Mutational analysis of a minibinder against a Haloechinothrix YdeI/OmpD-associated protein

The binder covered a stretch of strands and adjoining loops where aromatic and aliphatic side chains lay among polar and charged ones. This surface belonged to a Haloechinothrix protein, possibly a single domain, annotated as bacteriocin-protection, YdeI or OmpD-associated.

Target sequence: MDPVTVEVTLQPLEGAASSAFAPLELDVAGVFGDERPWLRVTVNDHEFRSAVVVSDTERYIPLNRANCEMAGVAAGDTVAMTLELVSHRHHVPPPDDLLLALGDARARWDALPGARQESLTKWVADAATDEIRRRRIARIVEEVRG

Starting binder sequence: MSSSSSSHRAFRRFVRSASRVVRMMRRAARGEVSAAEVARSIERLRRKFAREDVDYLLEALANN

Co-folded model of the target and the binder:
Amino acid sequence: MDPVTVEVTLQPLEGAASSAFAPLELDVAGVFGDERPWLRVTVNDHEFRSAVVVSDTERYIPLNRANCEMAGVAAGDTVAMTLELVSHRHHVPPPDDLLLALGDARARWDALPGARQESLTKWVADAATDEIRRRRIARIVEEVRG
Amino acid sequence: MSSSSSSHRAFRRFVRSASRVVRMMRRAARGEVSAAEVARSIERLRRKFAREDVDYLLEALANN
Repeated sequence: MDPVTVEVTLQPLEGAASSAFAPLELDVAGVFGDERPWLRVTVNDHEFRSAVVVSDTERYIPLNRANCEMAGVAAGDTVAMTLELVSHRHHVPPPDDLLLALGDARARWDALPGARQESLTKWVADAATDEIRRRRIARIVEEVRG
Repeated sequence: MSSSSSSHRAFRRFVRSASRVVRMMRRAARGEVSAAEVARSIERLRRKFAREDVDYLLEALANN
């Protein structure tokens, strides 16, 4: 899928001195096949990954301090933002054995970006053997727990 | 009603509420607030906003 470029005026994000957000003026669901896609976002020469946040009927890309600094942008700037879909059009639910292994770390899993959850779920599903699958699940649990 | 008068106001309120929860999470990591209190605060946000948005925004703000 070809990247989509939009022009946005960055808005200040309350409570975060160097943070901003980008209101998106495109049909996110129509363009990407997902209301809340996991995207690769490019501003100037800086690339980062973000989910789309929905509030009321509007869509937003938050930019943290590091992303603003690395892109050389700030609230009030009008910038070109290039968006590219990372996740698949259909969400694949995590398998039961991964959920069981997560146990009380489930809240941390639920807090991962949706595209990250899908990528890890596919990684587990793509395991060629049960031994590989178990190792991948253990790796995910270790990273989620920190 | 939902057009001009509510442009980014709902999102800014969402960010304020999520920021308060992130501060509670940081206090809980220091033992100053119980994990149960944090969990209840997260669930209050999830009743008002979509779970996916809450969980992503909390992660994004915590890493700010």

All structures and binding outcomes were computed, not measured. The 64-residue binder initially engaged the target through helix 1, helix 3 and its terminal residue. Each variant was compared with the best design so far, termed the template. Residues belong to the binder unless assigned to the target.

The reading for S7Y, F11L, R12W and D55Y together was a large predicted loss in affinity. The complex could not be modelled reliably. F11 had lain against target F21, V53, S55 and Y60, which leucine may cover less well, although R12W also replaced a hydrogen-bonding side chain.

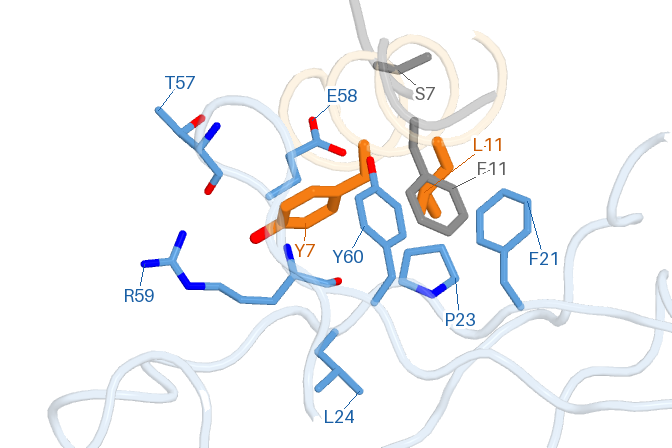
F11L and S7Y, overlaid on the template pose near target F21, P23 and Y60, with old side chains gray, new ones orange and target residues blue. Throughout, dashed lines are the polar contacts of just the one model drawn; only those that persist from model to model count as bonds in the text.

Swapping in S7W, H8Q, F14Y and N64A gave a much weaker predicted binder. No dependable pose emerged. The variant lacked both the H8 ring, which had hydrogen-bonded to target Y60, and the N64 amide, which had bonded to target S19 and R65.

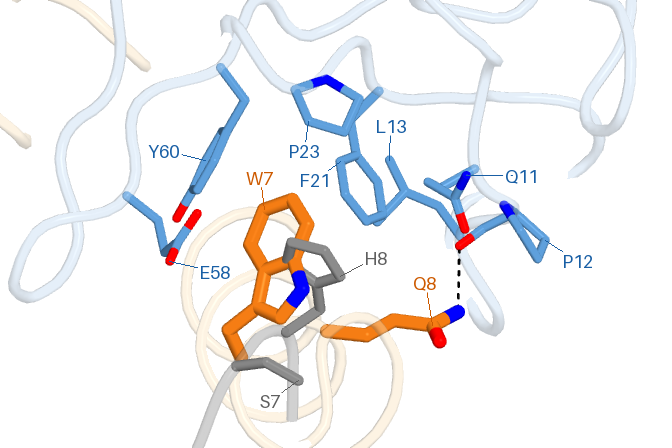
H8Q and S7W near target F21, P23 and Y60.

The predicted consequence of E59R was weakened binding. Neither side chain at this helix 3 position held a lasting target contact, but the pose shifted and F11 lost its backbone hydrogen bond to target S55. The charge reversal presumably acted indirectly.

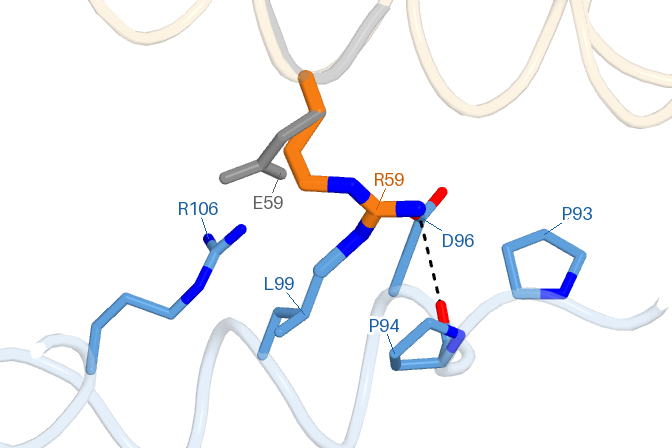
E59R, with the old binder overlaid on the new pose, near target P94, D96 and R106.

V15A, L61M and N64D were read as a predicted gain in affinity, and this variant became the template. A15 still met target L13, which M61 now grazed. D64 hydrogen-bonded to the backbone of target R65 and A66, plausibly because a carboxylate suits backbone amides at a helix start. L57 also gained contact with target P62. No single mutation could be credited.

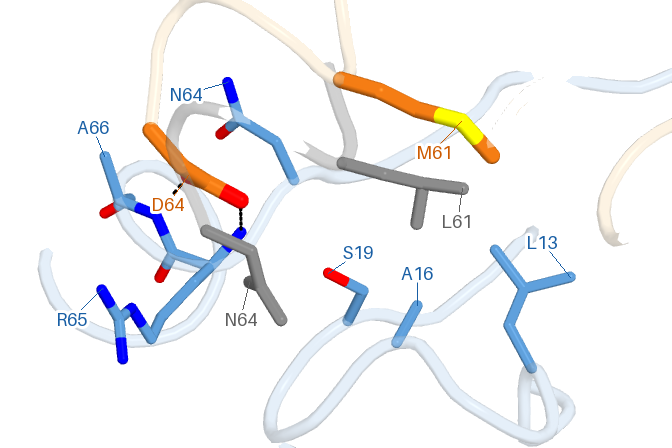
N64D and L61M near target L13, R65 and A66.

Introducing A10H, R46Q and L57N produced a far weaker predicted binder, with no reliable placement. Histidine may have crowded target D56, which A10 had touched, and asparagine was a polar substitute for the leucine against target P62.

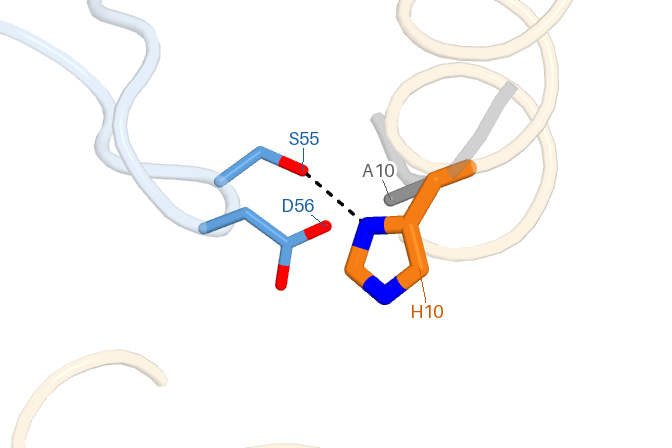
A10H near target S55 and D56.

For R51P, E59Q and D64I, the computed consequence was weakened binding. The pose moved and all three positions lost their contacts. Isoleucine could not reproduce the side-chain hydrogen bonds of D64, and proline may have disturbed helix 3.

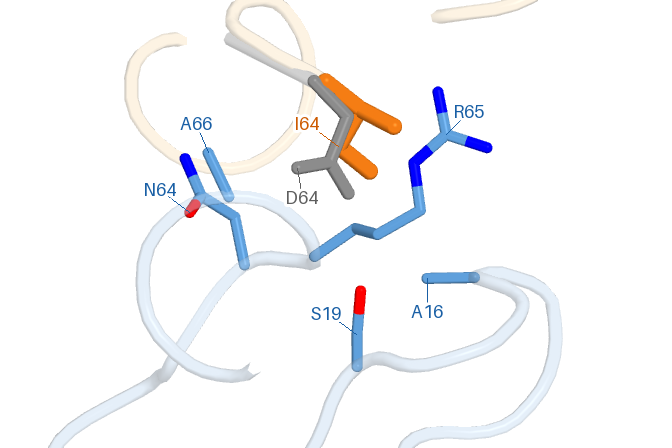
D64I near target N64, R65 and A66.

The assessment of A60V was a predicted gain in affinity, making this the new template. A60 had offered a backbone hydrogen bond to target N64, whereas valine rested against both target P62 and N64. The added nonpolar surface apparently outweighed contacts lost by A10, Y56 and D64.

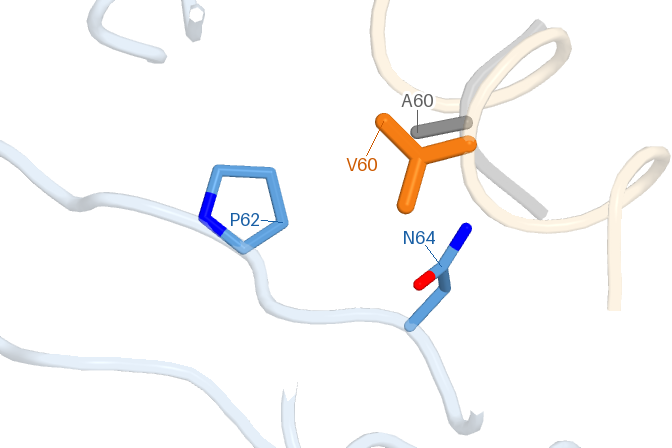
A60V beside target P62 and N64.

Substituting A10L, A15R and M61Y left a much weaker predicted binder whose position was uncertain. Every mutation added bulk. Positions 15 and 61 both bordered target L13, so crowding there was one possible cause.

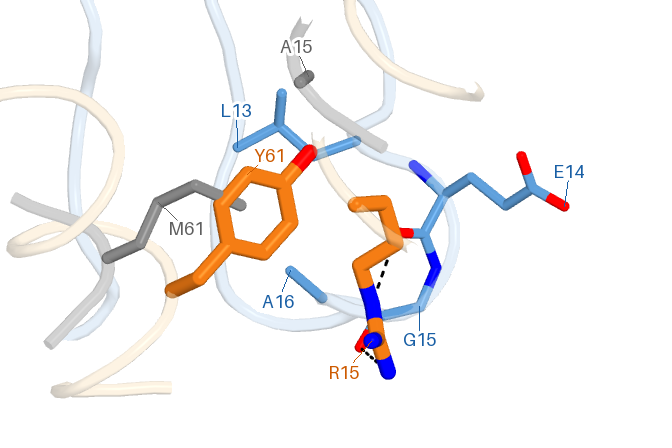
M61Y and A15R near target L13 and E14.

The predicted result of A10G was preserved binding, and the template was retained. Glycine, like alanine, only brushed target S55 and D56, suggesting that the methyl group contributed little.

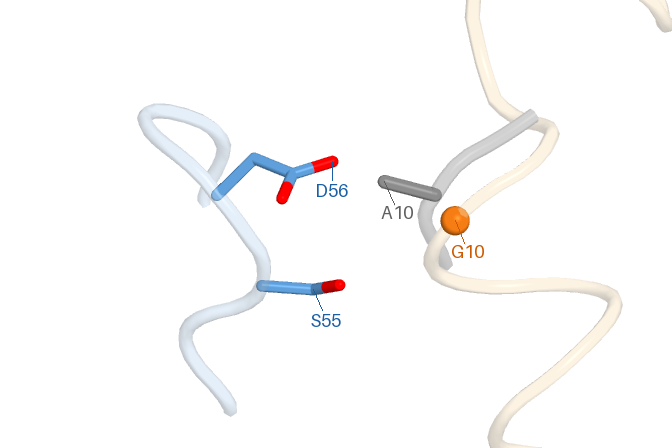
A10G near target S55 and D56.

R12N was read as making no real difference to predicted affinity. Asparagine gave up the hydrogen bond to target Q11 and only skimmed target F21. New contacts from H8 to target Q11 and from S19 to target G15 may have compensated.

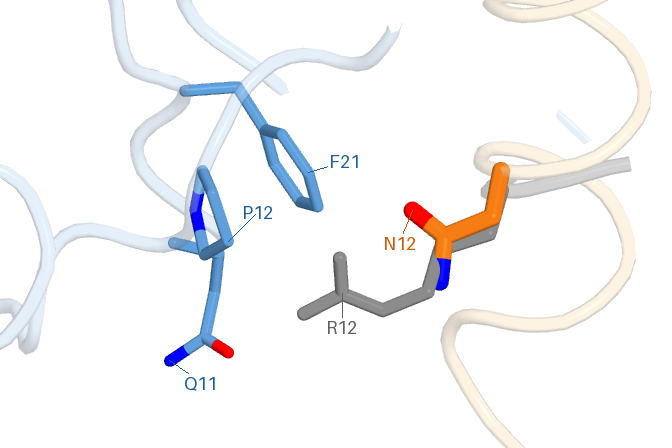
R12N near target Q11, P12 and F21.

Swapping in R46K, V60L, N63S and D64N gave an about equally good predicted binder, which was not adopted. Leucine kept the valine's contacts with target P62 and N64, and S63 hydrogen-bonded to the latter. The restored asparagine still bonded to target S19 and R65, suggesting that polarity there mattered more than charge.

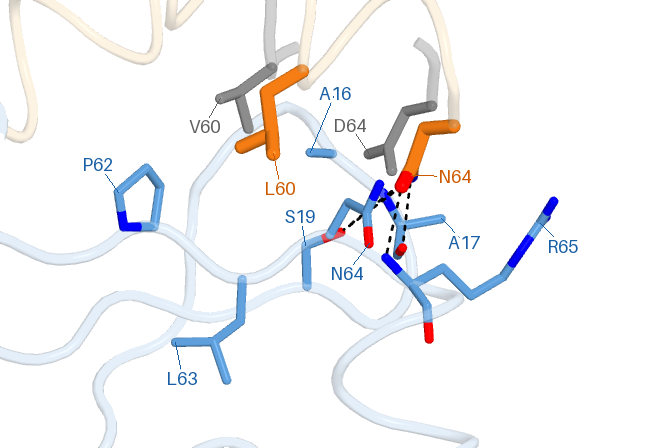
D64N and V60L near target S19, P62, N64 and R65.

The modelled consequence of S7R, S19A, E43R and Y56H was strengthened binding, and the variant became the template. Two previously unengaged positions formed salt bridges, R7 with target E25 and E58, and R43, on helix 2, with target D110. A19 settled against target G15. H56 retained the tyrosine's contacts with target W38, S50, A51 and P62 and added a hydrogen bond to the target A51 backbone. Charge complementarity plausibly helped, but no mutation was tested alone.

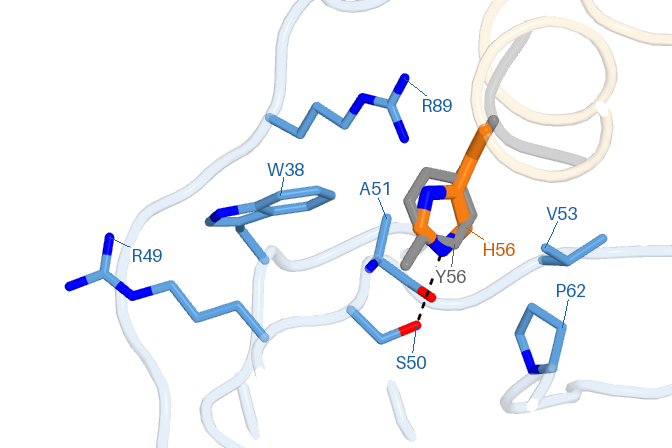
Y56H among target W38, S50, A51 and P62.

The reading for S6R, R12N and R46K was no real change in predicted affinity. R6 and K46 stayed clear of the target, and N12 touched target E14 without the former salt bridge. The template was kept.

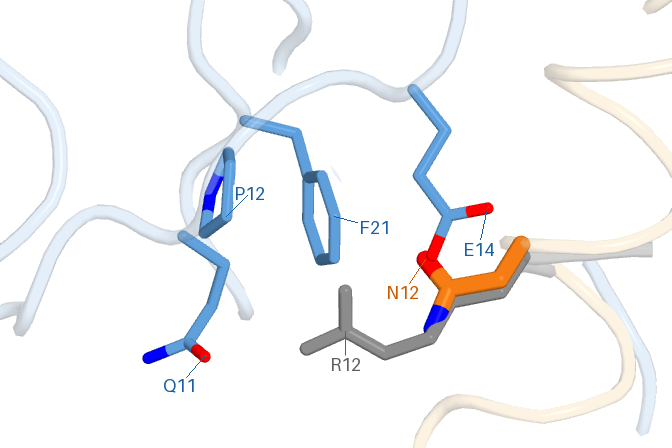
R12N near target Q11, E14 and F21.

Introducing R12N alone left a comparable predicted binder. It removed the arginine's contacts with target Q11 and F21 and its salt bridge to target E14. These interactions thus appeared dispensable, perhaps because exposed polar contacts compete with water.

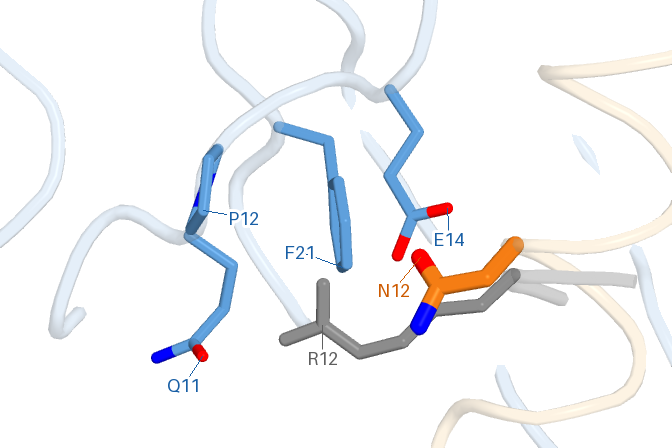
R12N beside target Q11, P12, E14 and F21.

The computed consequence of R46K was preserved binding, so the template stood. The helix 2 arginine had only grazed target Q117, and lysine kept the charge while losing that marginal contact.

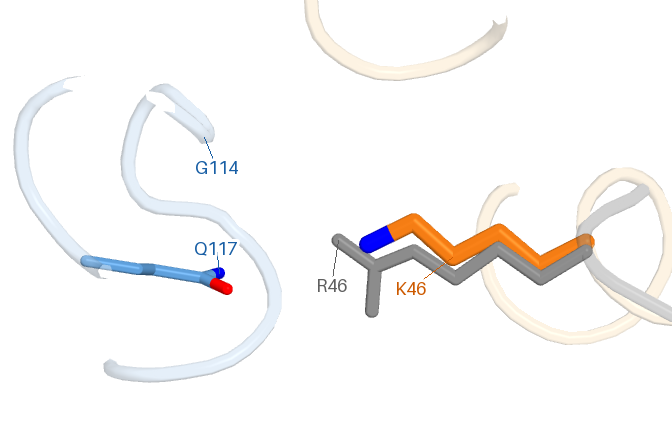
R46K near target G114 and Q117.

A19S, R46W, V60W and D64L were assessed as a large predicted loss in affinity. No trustworthy complex was obtained. Tryptophan may have been too large for the site at target P62 that accepted valine and leucine, and L64 lacked a hydrogen-bonding side chain.

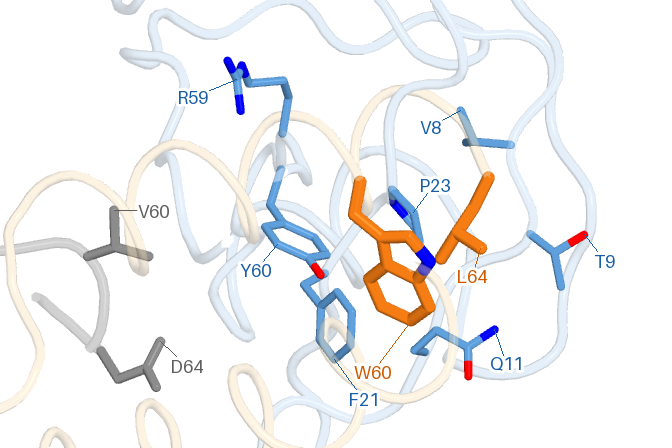
D64L and V60W, overlaid on the template pose, with target F21, P23 and Y60 drawn.

Substituting F11V, E52T, D55K and E59W gave a far weaker predicted binder that could not be placed with confidence. Valine was unlikely to span target L13, F21, V53 and Y60 as phenylalanine had, though removing three acidic residues from helix 3 may also have contributed.

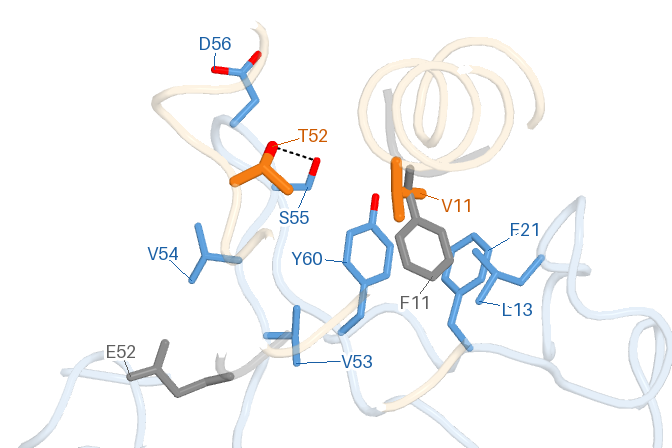
F11V and E52T, with target F21, V53 and Y60 drawn.

The predicted consequence of H8Y, A15H, R16Y and M25K was greatly weakened binding. Y8 still lay against target F21, P23 and Y60 but lost the hydrogen bond to the last, and Y16 forfeited the salt bridge to target E14. H15 met target L13 and K25 grazed target A111, while A19 and L57 lost their contacts. The penalty may have reflected these combined losses.

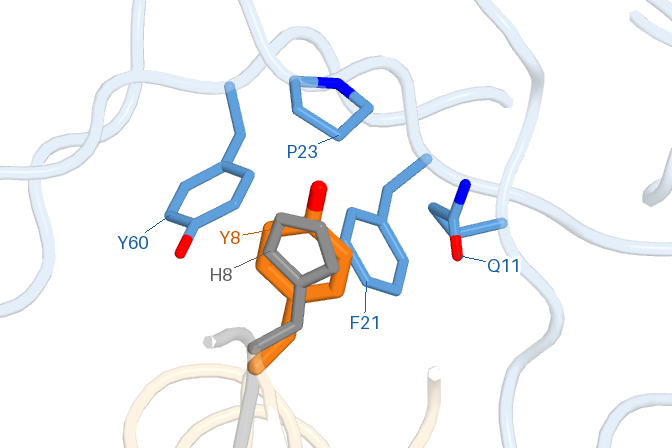
H8Y near target Q11, F21, P23 and Y60.

The reading for F11L, E52D, D55Q and L57G was a large predicted loss in affinity, without a credible pose. The F11 ring was again absent, and glycine removed the side chain that met target P62 while possibly loosening helix 3.

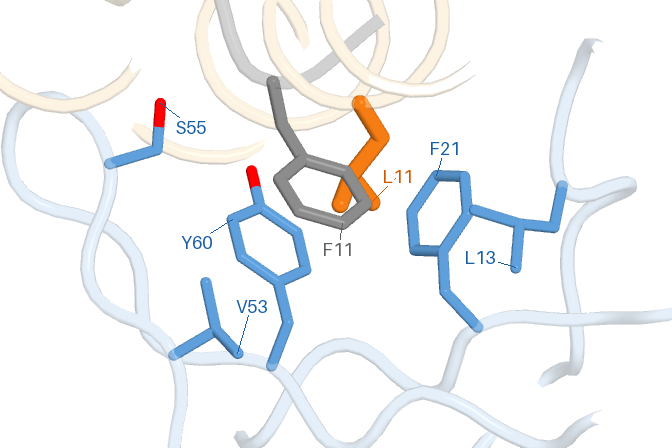
F11L, overlaid on the template pose, among target L13, F21, V53 and Y60.

The best design carried S7R, V15A, S19A, E43R, Y56H, A60V, L61M and N64D. It had a confidently modelled interface and was predicted to bind far better than the starting binder.

Final binder sequence: MSSSSSRHRAFRRFARSAARVVRMMRRAARGEVSAAEVARSIRRLRRKFAREDVDHLLEVMAND

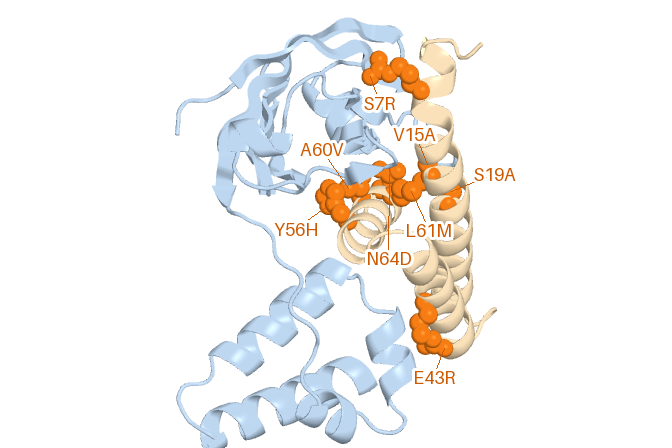
The final complex, with the target pale blue, the binder pale orange and side chains differing from the start as orange spheres.

Overall, the predictions favored H8 and F11 against the aromatic patch at target F21 and Y60, D53 paired with target R36, and a hydrogen-bonding ring at position 56 beside target W38 and S50. Target P62 suited leucine at 57 and a medium aliphatic residue at 60, where valine gave the only gain traced to a single mutation. Aspartate or asparagine suited position 64, and the best design placed arginines at 7 and 43 opposite target acidic residues. Positions 12 and 46 tolerated asparagine and lysine, respectively.

The predictions disfavored arginine at 59. They also argued against replacing H8, F11 or L57, adding bulk at 10 or 15, and placing tryptophan at 60 or a nonpolar residue at 64, although each of these was seen only alongside other mutations.